Student: What are the two sequences?

Tutor: The target is a bacterial YbaK/aminoacyl-tRNA synthetase-associated domain-containing protein: MVAMLEVVTMKEIDAIFAVTDALGIHREKLVIPLGPATPGRVRRLPSGKLEITVDAARPIEEWVRELPGLITAAGGG

The starting binder is a nanobody: QVQLVESGGGVVQTGDSLMLSCTVSGHISRKAFLGWFRQTPRKQREFVAAINSRDGVEIYGNSVKGRFTVSRDNAKNMVYLRMNSLKPEDTAVYFCAVTTRPDPRFYREKSWSYWGQGTQVTVSS

Co-folded model of the target and the binder:
């Protein structure tokens, strides 16, 4: 079943925080667009902050398992 | 309780930048979000951006596409909205707001407790 997320809510944001807190990433370093995308992504902004765009097509509990890898890739390595 | 006063609105041209300011008076929870909404005639207020008072996470609405940046200065009790690459579609009254009770759909107008009077931004073609 493919249920597309239309707008990010606190459910998704809290799930992101659970991952980023565990990685020691301060929340002030995060920028979260309310508009999800397919695929979800992480990119480093010119400010040095991490933009985390939630995946539209996958359950948040599944997608956040990929977040540590996406964050590492955005940090250049 | 909490009073909010926006400033910095005005008339600008397509492609210009503008920075709005909001002075926050009174006591707010450190867990509060400070945010910006905008309203055109005959429409409900649209979420633009928010920043959390304590942790500083930034949340952005769909329509701004990375053109706007929310920020805060806790020492001055100010929240800001920098608007770049302005378009006529950005013409609206911009409201500063505070929510002290998190709601899963915080982007909805009804989730916000305190509001300013608004400041007009008009973008000419």
């Amino acid at each position: 079943m493919v249920a597309m997320l239309e707008v990010v809510t606190m459910k998704e944001i809290d799930a992101i925080f659970a991952v980023t807190d565990a990685l020691g990433i301060h929340r002030e370093k995060l920028v979260i667009p309310l508009g999800p995308a397919t695929p979800g992504r992480v990119r480093r902004l010119p400010s040095g902050k991490l933009e985390i765009t939630v995946d539209a097509a996958r359950p948040i509990e599944e997608w956040v398992r990929e977040l540590p890898g996406l964050i590492t890739a955005a940090g250049g390595g | 309780q909490v009073q909010l006063v926006e400033s910095g609105g005005g008339v600008v041209q397509t492609g210009d930048s503008l920075m709005l300011s909001c002075t926050v008076s009174g006591h707010i929870s450190r867990k509060a979000f400070l945010g910006w909404f905008r309203q055109t005639p005959r429409k409900q207020r649209e979420f633009v951006a928010a920043i959390n008072s304590r942790d500083g996470v930034e949340i952005y609405g769909n329509s701004v596409k990375g053109r706007f940046t929310v920020s805060r200065d806790n020492a001055k009790n100010m929240v800001y909205l920098r608007m770049n690459s302005l378009k006529p579609e950005d013409t609206a009254v911009y409201f500063c707001a505070v929510t002290t009770r998190p709601d899963p759909r915080f982007y909805r107008e009804k989730s916000w407790s305190y509001w300013g009077q608004g400041t007009q931004v008009t973008v000419s073609s």

Student: Where do they meet?

Tutor: Structures and outcomes here all come from computer prediction, not measurement. Numbering runs sequentially along each chain, with no antibody scheme. The binder's CDR2 and neighboring framework pair with the target strand from Leu30 to Pro33, beside the target's helical Phe17 and Arg27. CDR3 reaches target Val7, Met10, Ile13 and Leu34.

Student: Binder Val57 rests against target Phe17, Leu30 and Ile32. What's the verdict on Val57 to Gly?

Tutor: Unfavorable, with much weaker predicted binding. No reliable pose emerges. Glycine probably leaves that hydrophobic patch uncovered and loosens the backbone.

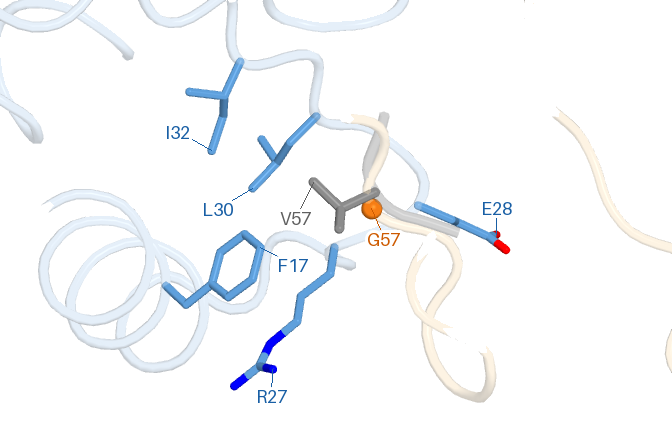
Val57 to Gly near target Phe17, Leu30 and Ile32, with the old side chain gray, the new one orange and target residues blue. In every panel, a dashed line is a polar contact in that particular model; the text counts only contacts that most of the models share.

Student: Binder Glu58 pairs backbones with target Leu30 and Ile32, touches Val31 and forms a salt bridge with Lys49. Binder Phe106 contacts target Met10, Ile13 and Leu34. Does binding rise after Glu58 to Ser with Phe106 to Leu?

Tutor: No, predicted binding falls sharply. Serine keeps the pairing but loses the salt bridge and packing, while leucine only grazes target Leu34. Either swap could be responsible.

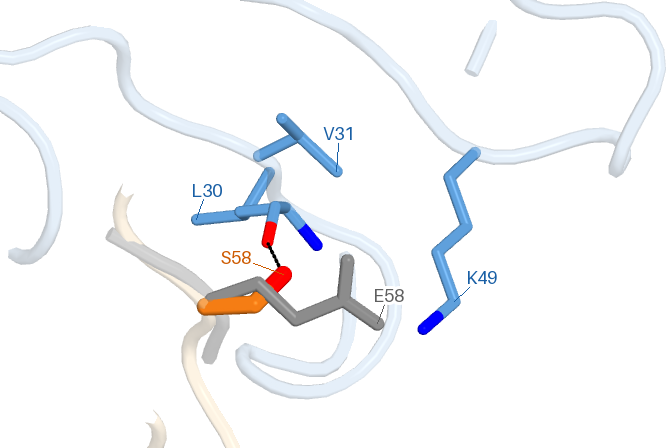
Glu58 to Ser beside target Leu30, Val31 and Lys49.

Student: Binder Pro104 makes a backbone hydrogen bond with target Met10. How does Pro104 to Leu compare, together with Val57 to Ile at the hydrophobic patch?

Tutor: It binds more weakly than the starting design in the model. Isoleucine keeps valine's partners, but leucine loses the hydrogen bond, as does binder Glu58 with target Leu30. The backbone fit may be disturbed.

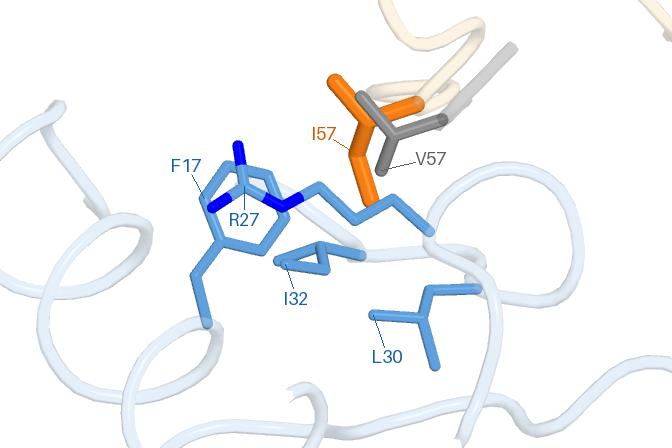
Val57 to Ile among target Phe17, Leu30 and Ile32.

Student: At those same positions, is Val57 to Trp with Pro104 to Asp expected to enhance or reduce affinity?

Tutor: It is expected to enhance it, and this becomes the current lead. Tryptophan lies against target Met10, Ile13, Phe17 and Arg27, and aspartate meets Thr9. The broad ring plausibly covers more helix surface, though the swaps share the credit.

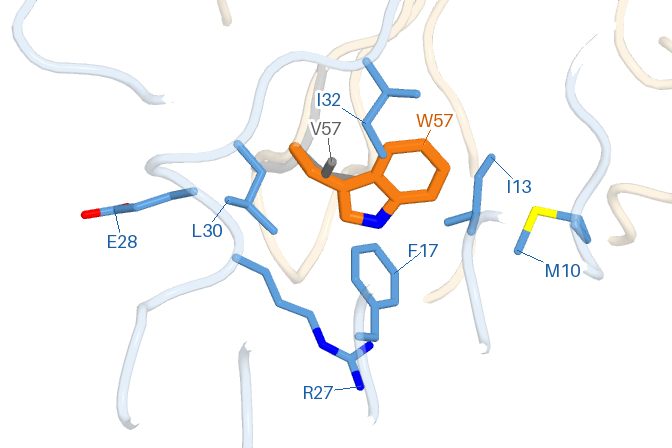
Val57 to Trp near target Met10, Ile13, Phe17 and Arg27.

Student: Binder Phe33 grazes target Met10. What's the verdict on Phe33 to Tyr, with the salt-bridging Glu58 to Ser?

Tutor: Unfavorable, with weaker computed binding. Tyrosine adds no contact, and serine again gives up target Val31 and Lys49. Both serine variants falling suggests that glutamate's side chain matters.

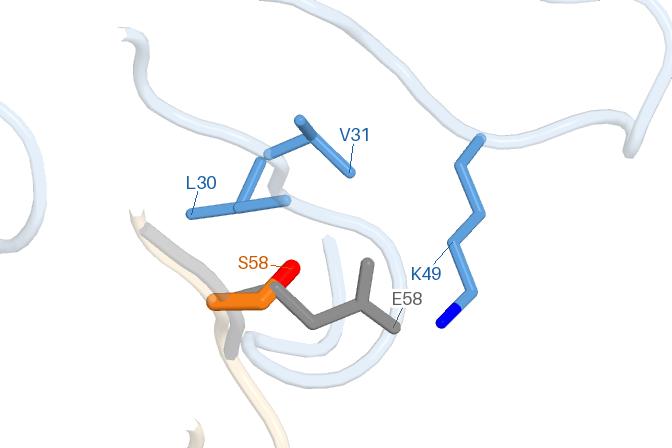
Glu58 to Ser with target Leu30, Val31 and Lys49.

Student: Does binding rise after Phe33 to Trp and Phe106 to Tyr, which both replace rings near target Met10?

Tutor: No, it is predicted to fall steeply. Tryptophan settles against target Met10, while tyrosine leaves it and hydrogen-bonds to the backbone of Val8. These contacts don't explain the drop.

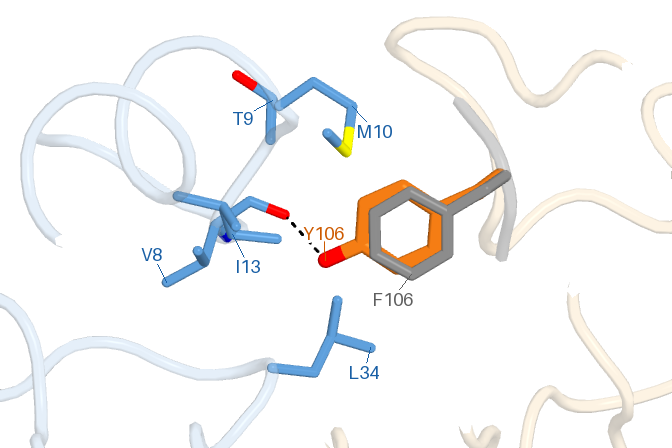
Phe106 to Tyr near target Val8, Thr9, Met10, Ile13 and Leu34.

Student: Binder Gly56 brushes target Arg27 and Glu28. How does Gly56 to Asn compare with the current lead?

Tutor: Its modelled binding is weaker. Asparagine only skims target Glu28. Perhaps this turn needs a backbone shape that glycine adopts most easily.

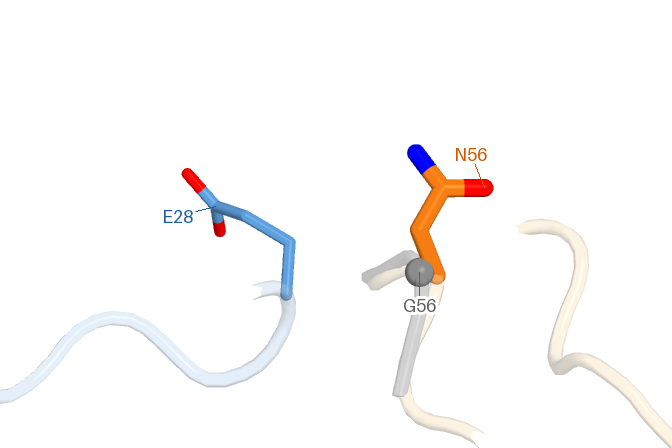
Gly56 to Asn beside target Glu28.

Student: Binder Tyr107 lies against target Val7 and Leu34. Should Tyr107 to Glu, with neighboring Phe106 to Tyr, enhance or reduce affinity?

Tutor: It is expected to reduce it. Tyrosine again bonds to target Val8, and glutamate retains both partners. Placing charge against hydrocarbon may be costly, but neither swap is isolated.

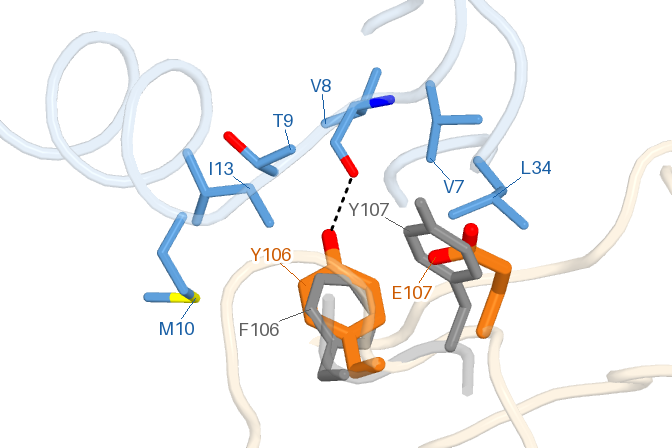
Phe106 to Tyr and Tyr107 to Glu near target Val7, Val8, Met10 and Leu34.

Student: What's the verdict on Phe106 to Lys alone, replacing the ring against target Met10, Ile13 and Leu34?

Tutor: Strongly unfavorable for predicted binding. Lysine holds no consistent contact, probably because this greasy surface offers its charge no partner.

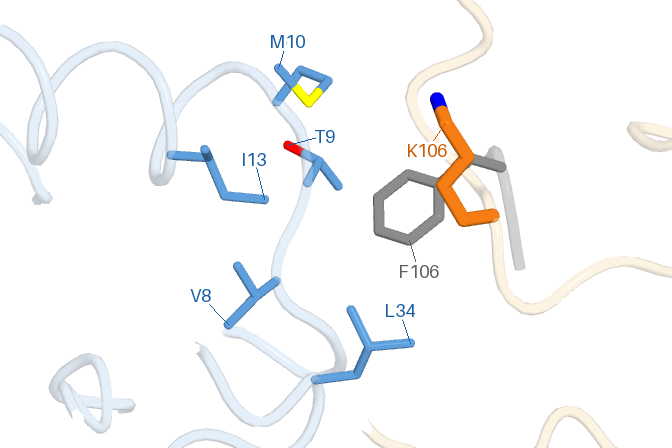
Phe106 to Lys near target Met10, Ile13 and Leu34.

Student: Binder Trp57 covers the target's helices, and binder Asp104 meets target Thr9. Does binding rise after Trp57 to Val with Asp104 to Lys?

Tutor: No, it falls in the prediction. Valine returns to target Phe17, Leu30 and Ile32, and lysine hardly reaches Thr9. Both positions change again, so their contributions remain entangled.

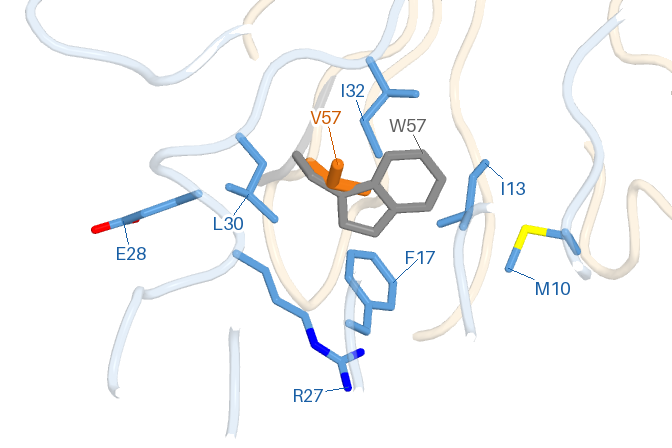
Trp57 to Val near target Met10, Ile13, Phe17, Leu30 and Ile32.

Student: How does Gly56 to Ser, by target Arg27 and Glu28, fare with Tyr107 to Arg, by target Val7 and Leu34?

Tutor: It is modelled to bind far more weakly than the current lead. Serine skims target Glu28 and arginine keeps tyrosine's partners, but binder Tyr60 loses its backbone bond to target Ile32, and binder Phe106 leaves target Ile13. An altered turn or an unpaired charge could be shifting the fit.

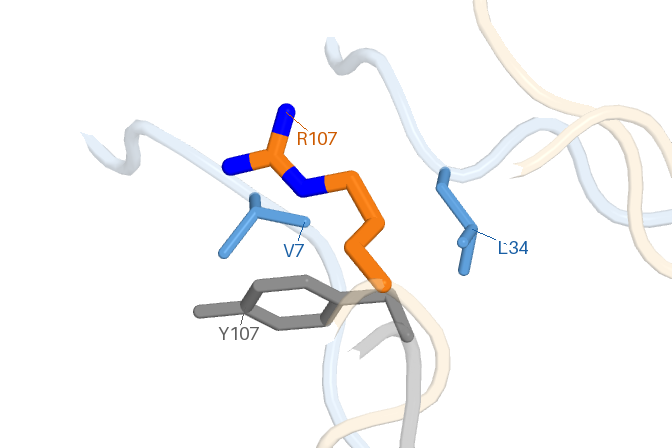
Tyr107 to Arg beside target Val7 and Leu34.

Student: Binder Ile59 nestles against target Ile32 and Leu34. Is Ile59 to Arg expected to enhance or reduce affinity?

Tutor: It is expected to reduce it greatly, and the model finds no convincing pose. A long, charged side chain probably cannot fit this hydrophobic spot.

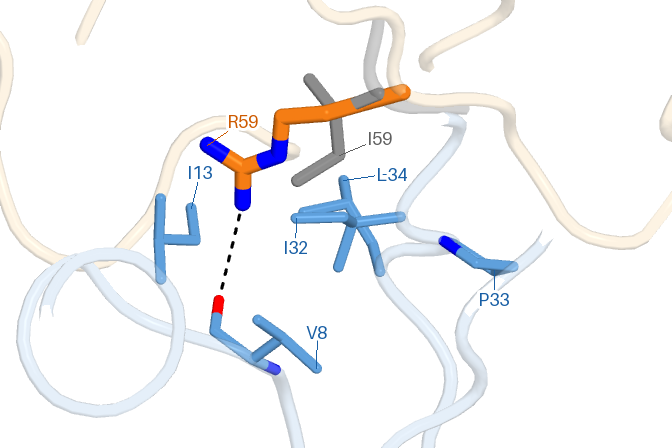
Ile59 to Arg near target Ile13, Ile32 and Leu34.

Student: Binder Asp55 forms a salt bridge with target Arg27 and a backbone bond with Glu28. What's the verdict on Asp55 to Glu, with Phe33 to Pro near target Met10?

Tutor: Unfavorable, with far weaker predicted binding and no dependable pose. Proline might distort the binder's CDR1, or the longer acid might misalign the salt bridge.

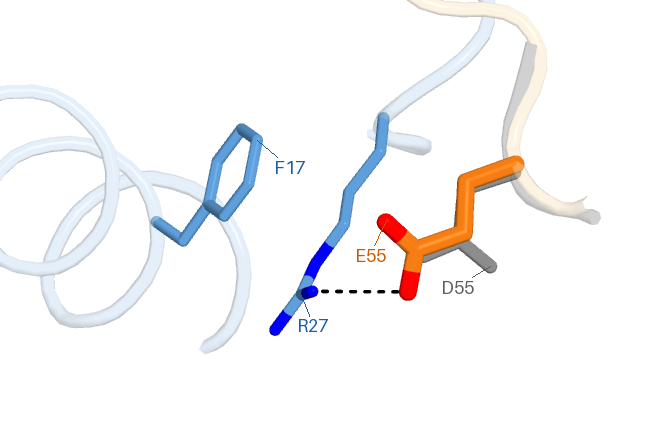
Asp55 to Glu near target Phe17 and Arg27.

Student: Does binding rise after Glu58 to Asp, shortening the residue that meets target Leu30, Val31, Ile32 and Lys49?

Tutor: No, computed binding falls a long way. The salt bridge survives, but the Val31 packing and Leu30 backbone bond disappear, along with binder Tyr60's bond to target Ile32. Charge alone seems insufficient: glutamate's length may let it reach target Lys49 without straining the strand pairing.

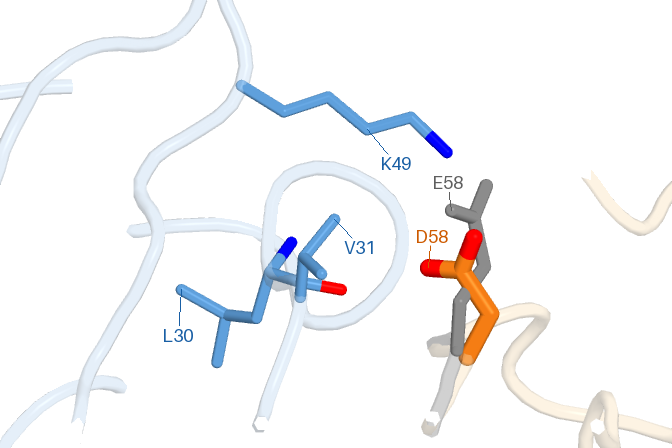
Glu58 to Asp beside target Leu30, Val31 and Lys49.

Student: Binder Pro102 has no consistent target contact, and binder Phe33 just grazes target Met10. How does Pro102 to Leu with Phe33 to Leu compare?

Tutor: It is predicted to bind more tightly and becomes the current lead. Binder Leu102 packs against target Met10 while binder Leu33 withdraws, and binder Ile59 gains target Ile13. Better hydrophobic cover may explain it, though neither swap is tested alone.

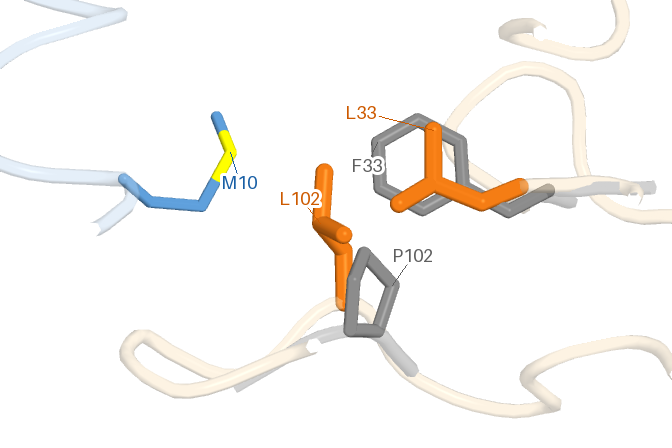
Pro102 to Leu and Phe33 to Leu around target Met10.

Student: Binder Phe106 now touches target Thr9, Met10, Ile13 and Leu34. Should Phe106 to Val enhance or reduce affinity?

Tutor: It is expected to enhance it, giving a new current lead. Valine keeps only target Met10, and several other contacts fade, so packing alone doesn't explain the gain. A compact residue may let CDR3 settle, since binder Asp104 now hydrogen-bonds to target Thr9 and the backbone of Met10 and Lys11.

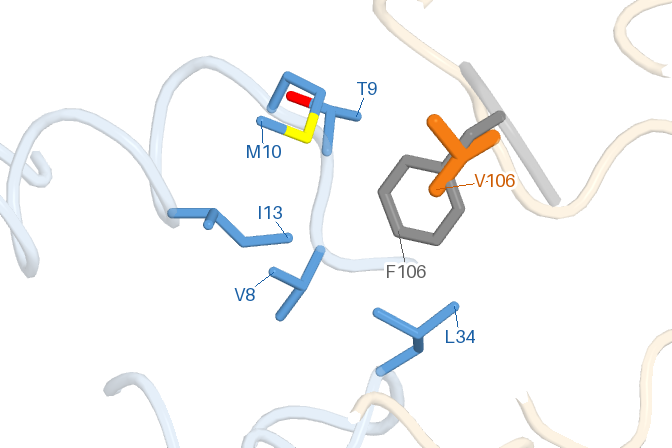
Phe106 to Val near target Thr9, Met10, Ile13 and Leu34.

Student: What's the verdict on changing that Asp104 to Tyr, with Trp57 to Lys removing the ring from target Met10, Ile13, Phe17 and Arg27?

Tutor: Unfavorable, with much weaker predicted binding and a different pose. Lysine merely brushes target Glu6, while tyrosine occupies the patch around Ile13, Phe17 and Ile32. Losing two anchors together probably undoes the original arrangement.

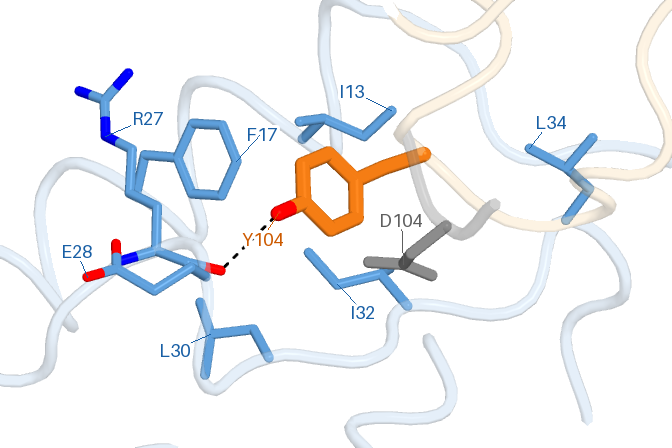
Asp104 to Tyr near target Ile13, Phe17, Arg27 and Ile32, with the earlier binder superimposed.

Student: Which design is best overall?

Tutor: The one from the Phe106 to Val step, which also carries Phe33 to Leu, Val57 to Trp, Pro102 to Leu and Pro104 to Asp. Its predicted binding is far better than the start's, with a confidently modelled interface: QVQLVESGGGVVQTGDSLMLSCTVSGHISRKALLGWFRQTPRKQREFVAAINSRDGWEIYGNSVKGRFTVSRDNAKNMVYLRMNSLKPEDTAVYFCAVTTRLDDRVYREKSWSYWGQGTQVTVSS

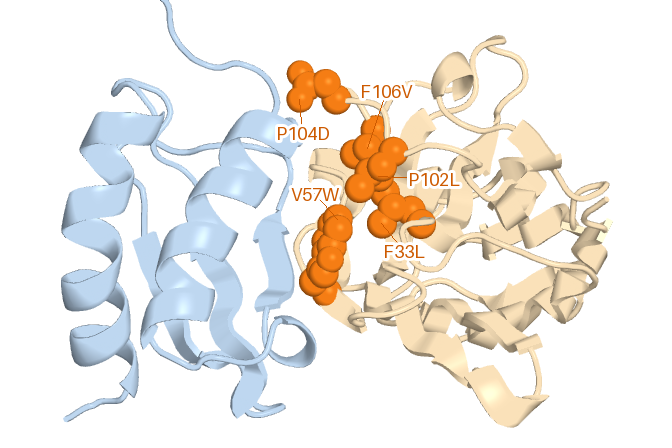
The final complex, with the target pale blue, the binder pale orange and side chains that differ from the start as orange spheres.

Student: So what does this target want from a binder?

Tutor: The predictions favor backbone pairing of binder Glu58 and Tyr60 with target Leu30, Ile32 and Leu34. Around that, they favor binder Glu58 reaching target Lys49, binder Asp55 facing target Arg27, glycine at 56, and hydrophobic residues at 57 and 59, with tryptophan at 57 covering the helices.

In CDR3, they favor leucine at 102 and compact valine at 106 against target Met10, aspartate at 104 bonding around target Thr9, and tyrosine at 107 on target Val7. Support for Trp57, Asp55, Leu102, Asp104 and Tyr107 comes partly or wholly from paired swaps.

They disfavor shortening 58, removing the side chain at 57, and putting charge at 59, 106 or probably 107, where the target's surface is hydrophobic.